User: The target is an HTH araC/xylS-type domain-containing protein from Actinomycetes, possibly just one domain of it.

Target sequence: MLAAALHTSESTLFGRFKQATSMTPMQYLKRLRLGEARHRMVILGESAAQAARTVGYRSASHFSRDYRAVYGAPPATDATRSRTHLRQMAPALTDSGGDQPTSP

Starting minibinder, 81 residues: GDAEKRAEIARLKDRLRKLVVRFMALFFIMLEKQPRLAAGIGSPRATRRAIRRTKRAMYRTMRALQDTRASIDELRAELAQ

Here is the predicted structure of the unmutated complex.
């Protein structure tokens, strides 16, 4: 339906997608899945194993390899460091009294 | 049986391909509408509504892709036992 509404063949759509993103659709979706896994680990507190399964990885080693390629660190390491950074940033934002708008 | 599981995997792979095509189509609809909104072309309210609808459809399509892939992975795991 949507491809027909655009009056475009599937093969043309794949080609245009590669031109626009420099990726195949499957590569692009992999990056979105890894981003979701990261959100689940950092924001929602899920383990690397749970996040990996939820986004469709059957193998922890494949998840770790793909994750490291995108984010530069193993999943558990990156999640721990990112959660620590968020906690440090949040207190700094709330403790910075001189910079927040105030009503006299 | 194994033959039924392999047939189901084939059917789910076809569904996955169709969902990928749908995702790409929605992606290009977004690419068309976001510059029009930024440039002030057409009605901004109508364009914002269309963008919201398209984003929701993309989100549903991504979730359907996840579910379909998980079903394939589950069946593959059963066949490997």
């Amino acid at each position: 339906m949507l491809a027909a509404a655009l009056h475009t063949s599937e093969s043309t759509l794949f080609g245009r997608f590669k031109q626009a993103t420099s990726m195949t659709p499957m590569q692009y979706l992999k990056r979105l899945r890894l981003g979701e896994a990261r959100h689940r680990m950092v924001i929602l507190g899920e383990s690397a194993a749970q996040a990996a399964r939820t986004v469709g990885y059957r193998s922890a080693s494949h998840f770790s390899r793909d994750y490291r390629a995108v984010y530069g660190a193993p999943p558990a390491t990156d999640a721990t460091r990112s959660r620590t950074h968020l906690r440090q940033m949040a207190p700094a934002l709330t403790d910075s009294g001189g910079d927040q708008p105030t009503s006299p | 049986g194994d033959a039924e599981k392999r047939a189901e995997i084939a059917r789910l792979k076809d569904r996955l391909r169709k969902l990928v095509v749908r995702f790409m189509a929605l992606f290009f609809i977004m690419l068309e509408k976001q510059p029009r909104l930024a440039a002030g072309i057409g009605s901004p309210r109508a364009t914002r509504r269309a963008i919201r609808r398209t984003k929701r459809a993309m989100y549903r399509t991504m979730r359907a892709l996840q579910d379909t892939r998980a079903s394939i992975d589950e069946l593959r795991a059963e066949l490997a036992q």

Where does the binder sit?

Reply: On a largely helical surface. Binder helix 1 covers a hydrophobic patch that includes target Leu13, Phe14, Phe17, Pro25 and Tyr28, while helix 2 runs past target Leu29, Leu32, Arg33 and Arg58. All structures and binding outcomes here are computed, and none is measured.

User: What does p.Gln66Phe do?

Reply: Binder Gln66, on helix 2, only grazes target Glu36. The substitution is predicted to be helpful, and this candidate becomes the current lead. Phe66 rests against target Leu29 and Arg33, probably because its ring suits both the leucine and the arginine's nonpolar stem. Binder Glu74 also gains a salt bridge to target Arg58.

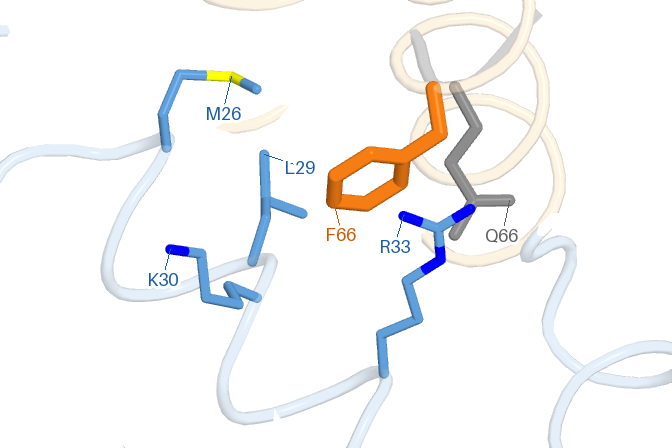
Binder p.Gln66Phe, with the old side chain (gray) overlaid on the pose of the new one (orange), beside target Met26, Leu29, Lys30 and Arg33 (blue). Throughout, dashed lines are the polar contacts of just the one model drawn; the discussion ignores those that don't recur across predictions.

User: And p.Phe23Ile + p.Phe66Tyr?

Reply: Binder Phe23, on helix 1, touches target Phe17, Tyr28 and Leu29; binder Phe66 touches target Leu29 and Arg33. The pair comes out behind the current lead in the prediction. Ile23 keeps only target Leu29, while Tyr66 hydrogen-bonds to target Arg33 but leaves Leu29. Reduced packing at either position could be responsible.

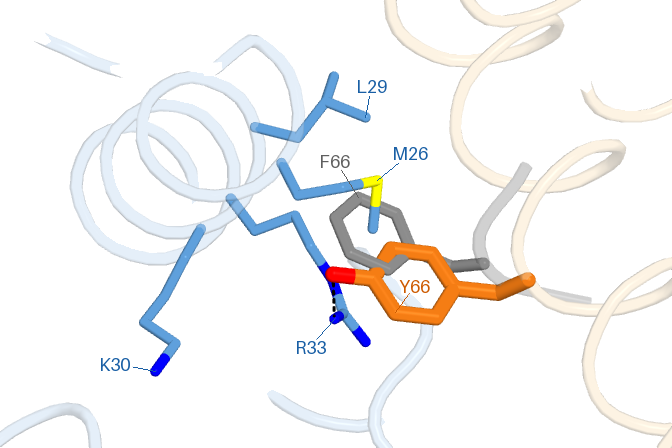
Binder p.Phe66Tyr beside target Met26, Leu29, Lys30 and Arg33.

User: How about p.Leu26His + p.Phe66Trp?

Reply: Binder Leu26, on helix 1, lies against target Leu2, and binder Phe66 against target Leu29 and Arg33. The combination is predicted to be harmless, with no gain, so the current lead stays. His26 still meets target Leu2, and Trp66 covers target Arg33, Val55 and Gly56, perhaps trading one useful surface for another.

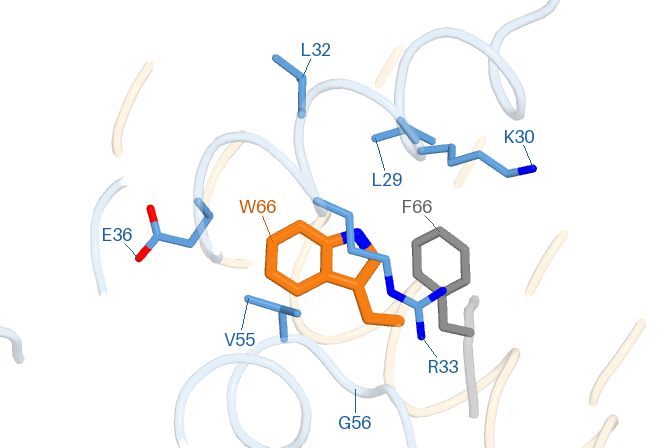
Binder p.Phe66Trp near target Leu29, Arg33, Val55 and Gly56.

User: What about p.Asp67Asn?

Reply: Binder Asp67, on helix 2, just brushes target Arg58. This candidate comes out level in the prediction and is not kept. Asn67 makes a backbone hydrogen bond with that arginine, which apparently adds little.

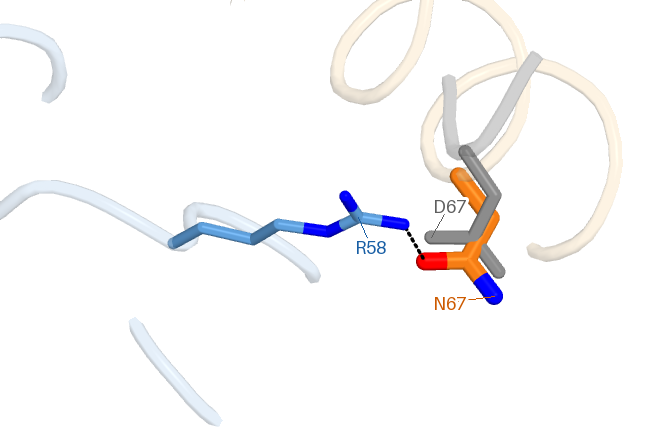
Binder p.Asp67Asn beside target Arg58.

User: And p.Phe66Asp?

Reply: This replaces the binder ring lying on target Leu29 and Arg33. It is predicted to be very harmful. Asp66 forms a salt bridge with target Arg33 but loses Leu29, and binder Glu74 loses its bridge to target Arg58. A charge pair seems a poor replacement for broad nonpolar contact here.

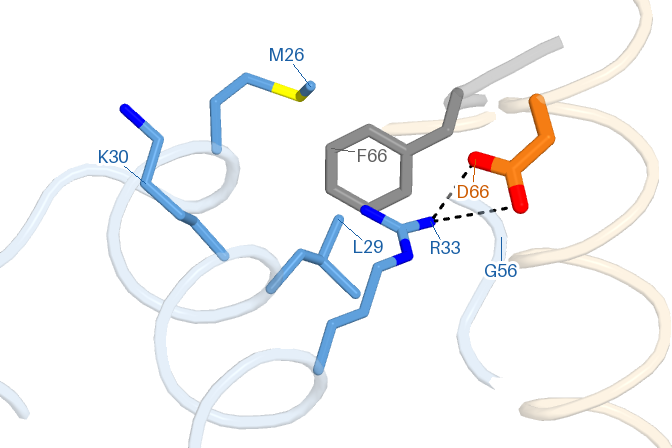
Binder p.Phe66Asp near target Met26, Leu29, Lys30 and Arg33.

User: What happens with p.Phe27Tyr + p.Asp67His?

Reply: Binder Phe27, on helix 1, nestles against target Phe17, Thr21 and Tyr28, while binder Asp67 skims target Arg58. The candidate comes out far behind in the prediction. It cannot be placed reliably on the target, so contacts offer no explanation, and neither substitution can be singled out.

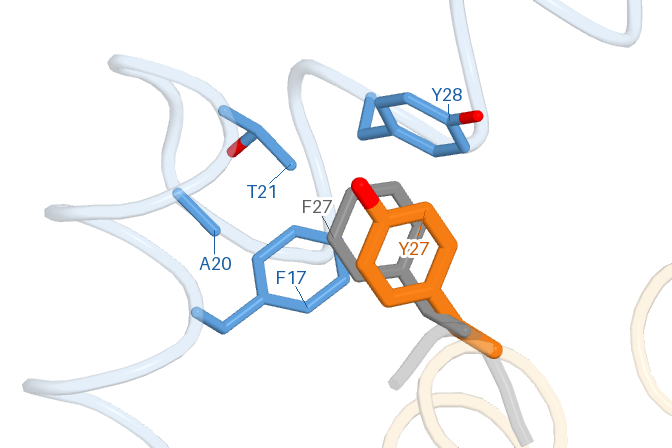
Binder p.Phe27Tyr with target Phe17, Ala20, Thr21 and Tyr28.

User: And p.Arg63Thr?

Reply: Binder Arg63, on helix 2, has no consistent target partner in the current lead. The substitution is predicted to be harmless but is not adopted. Thr63 finds no lasting contact either, which may be why little changes.

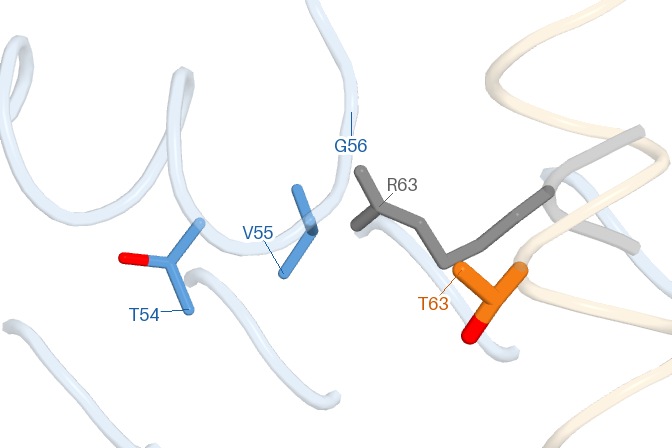
Binder p.Arg63Thr with target Thr54, Val55 and Gly56.

User: How does p.Phe66Glu fare?

Reply: Again the starting point is binder Phe66 on target Leu29 and Arg33. Glutamate comes out behind in the prediction. It touches only target Arg33, and binder Arg22 and Ala25 lose target Leu2. As with aspartate, an acid probably cannot cover this surface as a ring does.

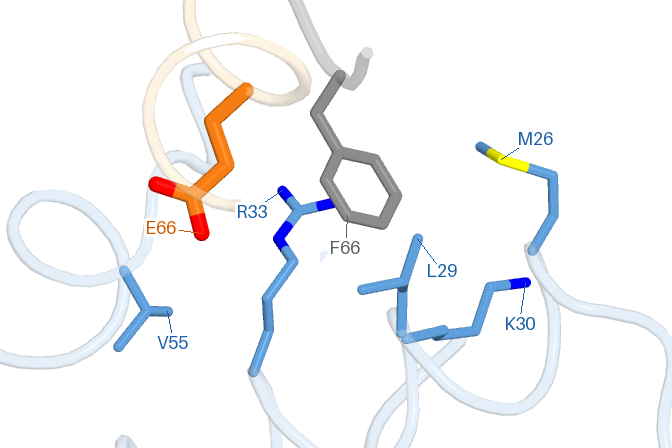
Binder p.Phe66Glu near target Leu29, Lys30, Arg33 and Val55.

User: What about p.Ile29Glu?

Reply: Binder Ile29, on helix 1, makes glancing contact with target Leu2 and Leu6. The change is predicted to be harmful. Glu29 has no stable partner, and binder Arg22, Ala25 and Leu26 all lose target Leu2. A negative charge may be unwelcome beside this nonpolar edge.

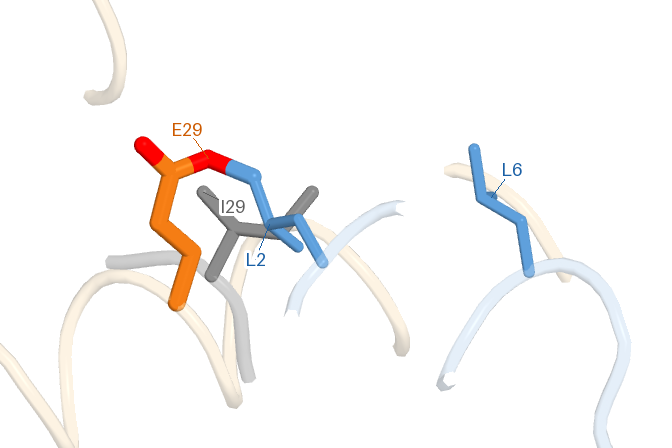
Binder p.Ile29Glu with target Leu2 and Leu6.

User: And p.Phe23Leu?

Reply: Binder Phe23 sits among target Phe17, Tyr28 and Leu29. With leucine there, the candidate comes out far behind in the prediction. No dependable bound arrangement emerges, so new contacts are unknown. Together with the isoleucine candidate, this suggests that the pocket prefers an aromatic ring to a smaller, branched side chain.

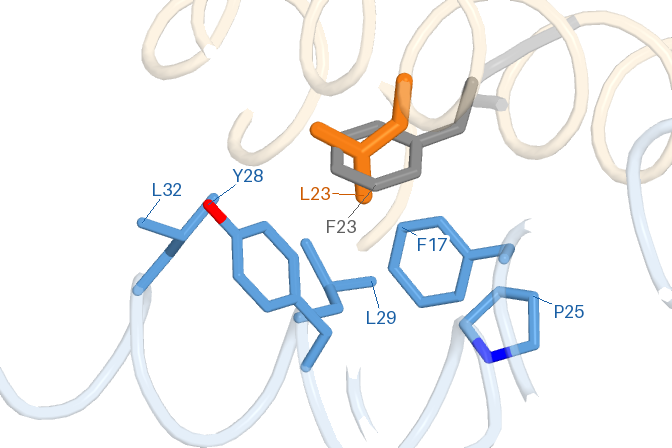
Binder p.Phe23Leu with target Phe17, Pro25, Tyr28, Leu29 and Leu32.

User: What does p.Met62Trp do?

Reply: Binder Met62, on helix 2, leans on target Leu29. Tryptophan is predicted to be strongly harmful. It contacts target Arg33, Glu36 and Val55 instead, so touching more residues is no guarantee of improvement. The rigid ring may not fit where flexible methionine does.

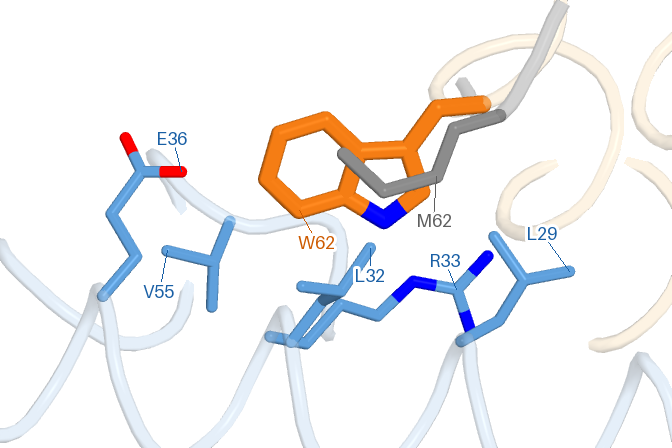
Binder p.Met62Trp near target Leu29, Leu32, Arg33, Glu36 and Val55.

User: How about p.Ala25Lys + p.Leu65Val?

Reply: Binder Ala25, on helix 1, touches target Leu2, and binder Leu65, on helix 2, touches target Leu29. This candidate comes out far ahead in the prediction and becomes the current lead, retaining Phe66. Lys25 reaches target Leu6 and Leu13, while Val65 meets target Met26 and Leu29. Contacts with target Leu2 fall away, but binder Tyr59 and Met62 gain target Glu36 and Arg33, respectively. Lysine's long carbon chain may supply packing, or compact valine may seat helix 2 better; their contributions cannot be separated.

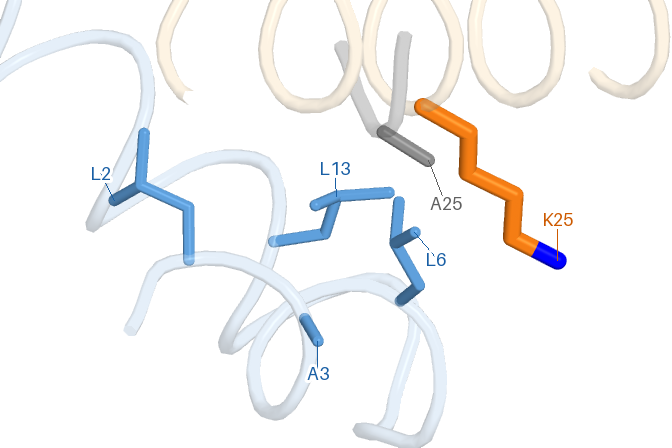
Binder p.Ala25Lys with target Leu2, Ala3, Leu6 and Leu13.

User: And p.Ala70Asn?

Reply: Binder Ala70, on helix 2, rests on target Arg58. The prediction puts this candidate level with the current lead, which stays. Asn70 touches the same arginine, and its amide seems to offer nothing extra.

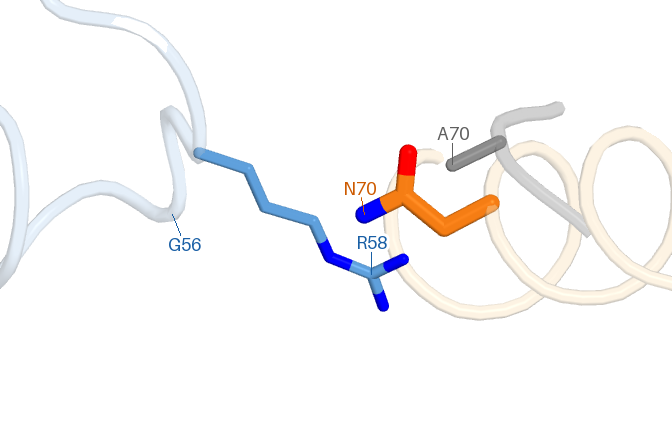
Binder p.Ala70Asn beside target Gly56 and Arg58.

User: What about p.Met24Leu + p.Phe66Trp?

Reply: Binder Met24, on helix 1, lies among target Leu13, Phe14, Phe17 and Pro25; binder Phe66 now spans target Met26, Leu29, Lys30 and Arg33. The pair is predicted to be harmful. Leu24 keeps the same neighbours, but Trp66 retains only target Arg33, and binder Phe23 loses target Phe17 and Leu32. Tryptophan was tolerated in an earlier pairing, so the cause may be leucine's branching, a poorer fit for tryptophan in this lead, or both.

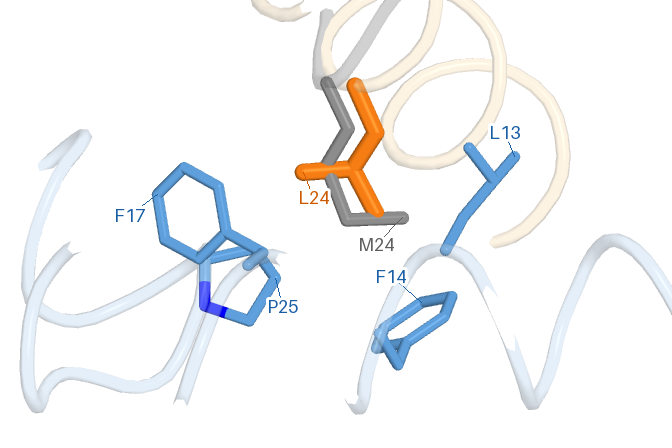
Binder p.Met24Leu among target Leu13, Phe14, Phe17 and Pro25.

User: And p.Tyr59His?

Reply: Binder Tyr59, on helix 2, contacts target Leu32 and Glu36. Histidine is predicted to be harmless, though it is not carried forward. It only grazes target Glu36, suggesting that the tyrosine's packing matters little.

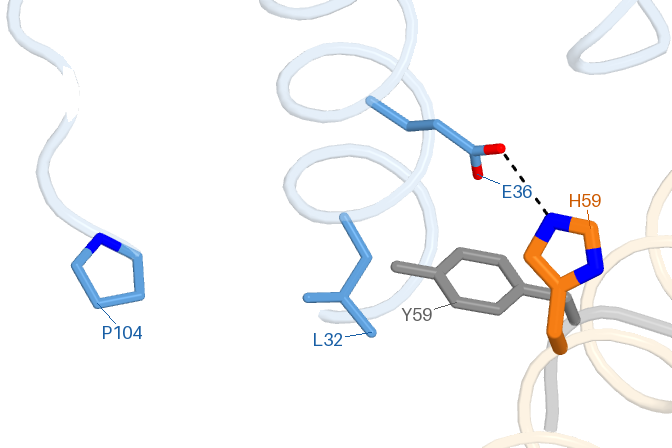
Binder p.Tyr59His near target Leu32 and Glu36.

User: How does p.Arg63Leu fare?

Reply: In the current lead, binder Arg63 touches target Val55 and hydrogen-bonds to the backbone of target Thr54. Leucine comes out ahead in the prediction, making this candidate the current lead. Leu63 gives up the hydrogen bond but keeps target Val55, and binder Asp67 gains a backbone hydrogen bond with target Arg58. A fully nonpolar side chain plausibly suits the valine better; the shorter, polar threonine brought no gain, although in an earlier lead.

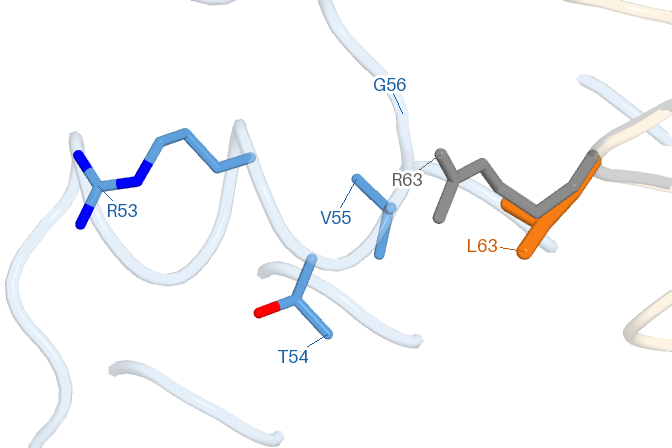
Binder p.Arg63Leu with target Arg53, Thr54, Val55 and Gly56.

User: And p.Met24Val + p.Phe66Asp?

Reply: Binder Met24 still contacts target Leu13, Phe14, Phe17 and Pro25, and binder Phe66 covers target Met26, Leu29, Lys30 and Arg33. The pair comes out far behind in the prediction. Val24 keeps methionine's partners, while Asp66 holds only target Arg33, with a salt bridge. Binder Phe23, Met62 and Leu63 also lose contacts. Aspartate alone was predicted to be very harmful, making it the likely cause, but valine's share is unknown.

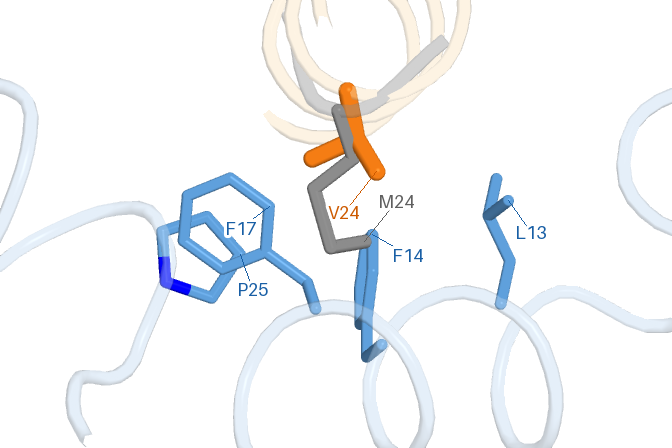
Binder p.Met24Val among target Leu13, Phe14, Phe17 and Pro25.

User: Which candidate ranks best overall?

Reply: The one carrying p.Ala25Lys + p.Arg63Leu + p.Leu65Val + p.Gln66Phe. It comes out far ahead of the starting design in the prediction, with a confidently modelled interface.

Its sequence: GDAEKRAEIARLKDRLRKLVVRFMKLFFIMLEKQPRLAAGIGSPRATRRAIRRTKRAMYRTMLAVFDTRASIDELRAELAQ

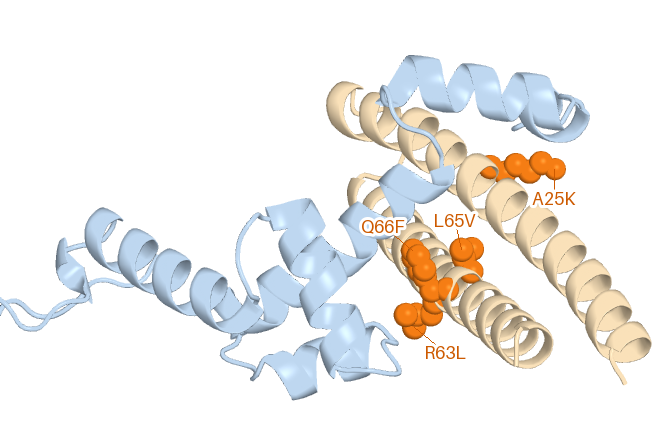
The whole final complex, with the target pale blue, the binder pale orange and side chains that differ from the start as orange spheres.

User: What does this target want from a binder?

Reply: The predictions favor nonpolar packing from both helices. On helix 1, binder Phe23, Met24, Phe27 and Phe28 surround target Phe17 and its neighbours. The case for phenylalanine at 23 is clearest, since 24 and 27 change only in pairs and 28 is never varied.

On helix 2, they favor phenylalanine at 66 and flexible methionine at 62 over target Leu29 and Arg33, with leucine at 63 against target Val55. Binder Lys25 and Val65 are favored as a pair. Binder Arg17 forms a modelled salt bridge with target Glu10, as do binder Asp67 and Glu74 with target Arg58, although binder position 67 tolerates asparagine. Binder positions 59 and 70 also allow some variation.

The predictions argue against acids at binder positions 29 and 66, even with target Arg33 beside the latter, and against leucine at 23, tryptophan at 62, and tyrosine at 27 combined with histidine at 67.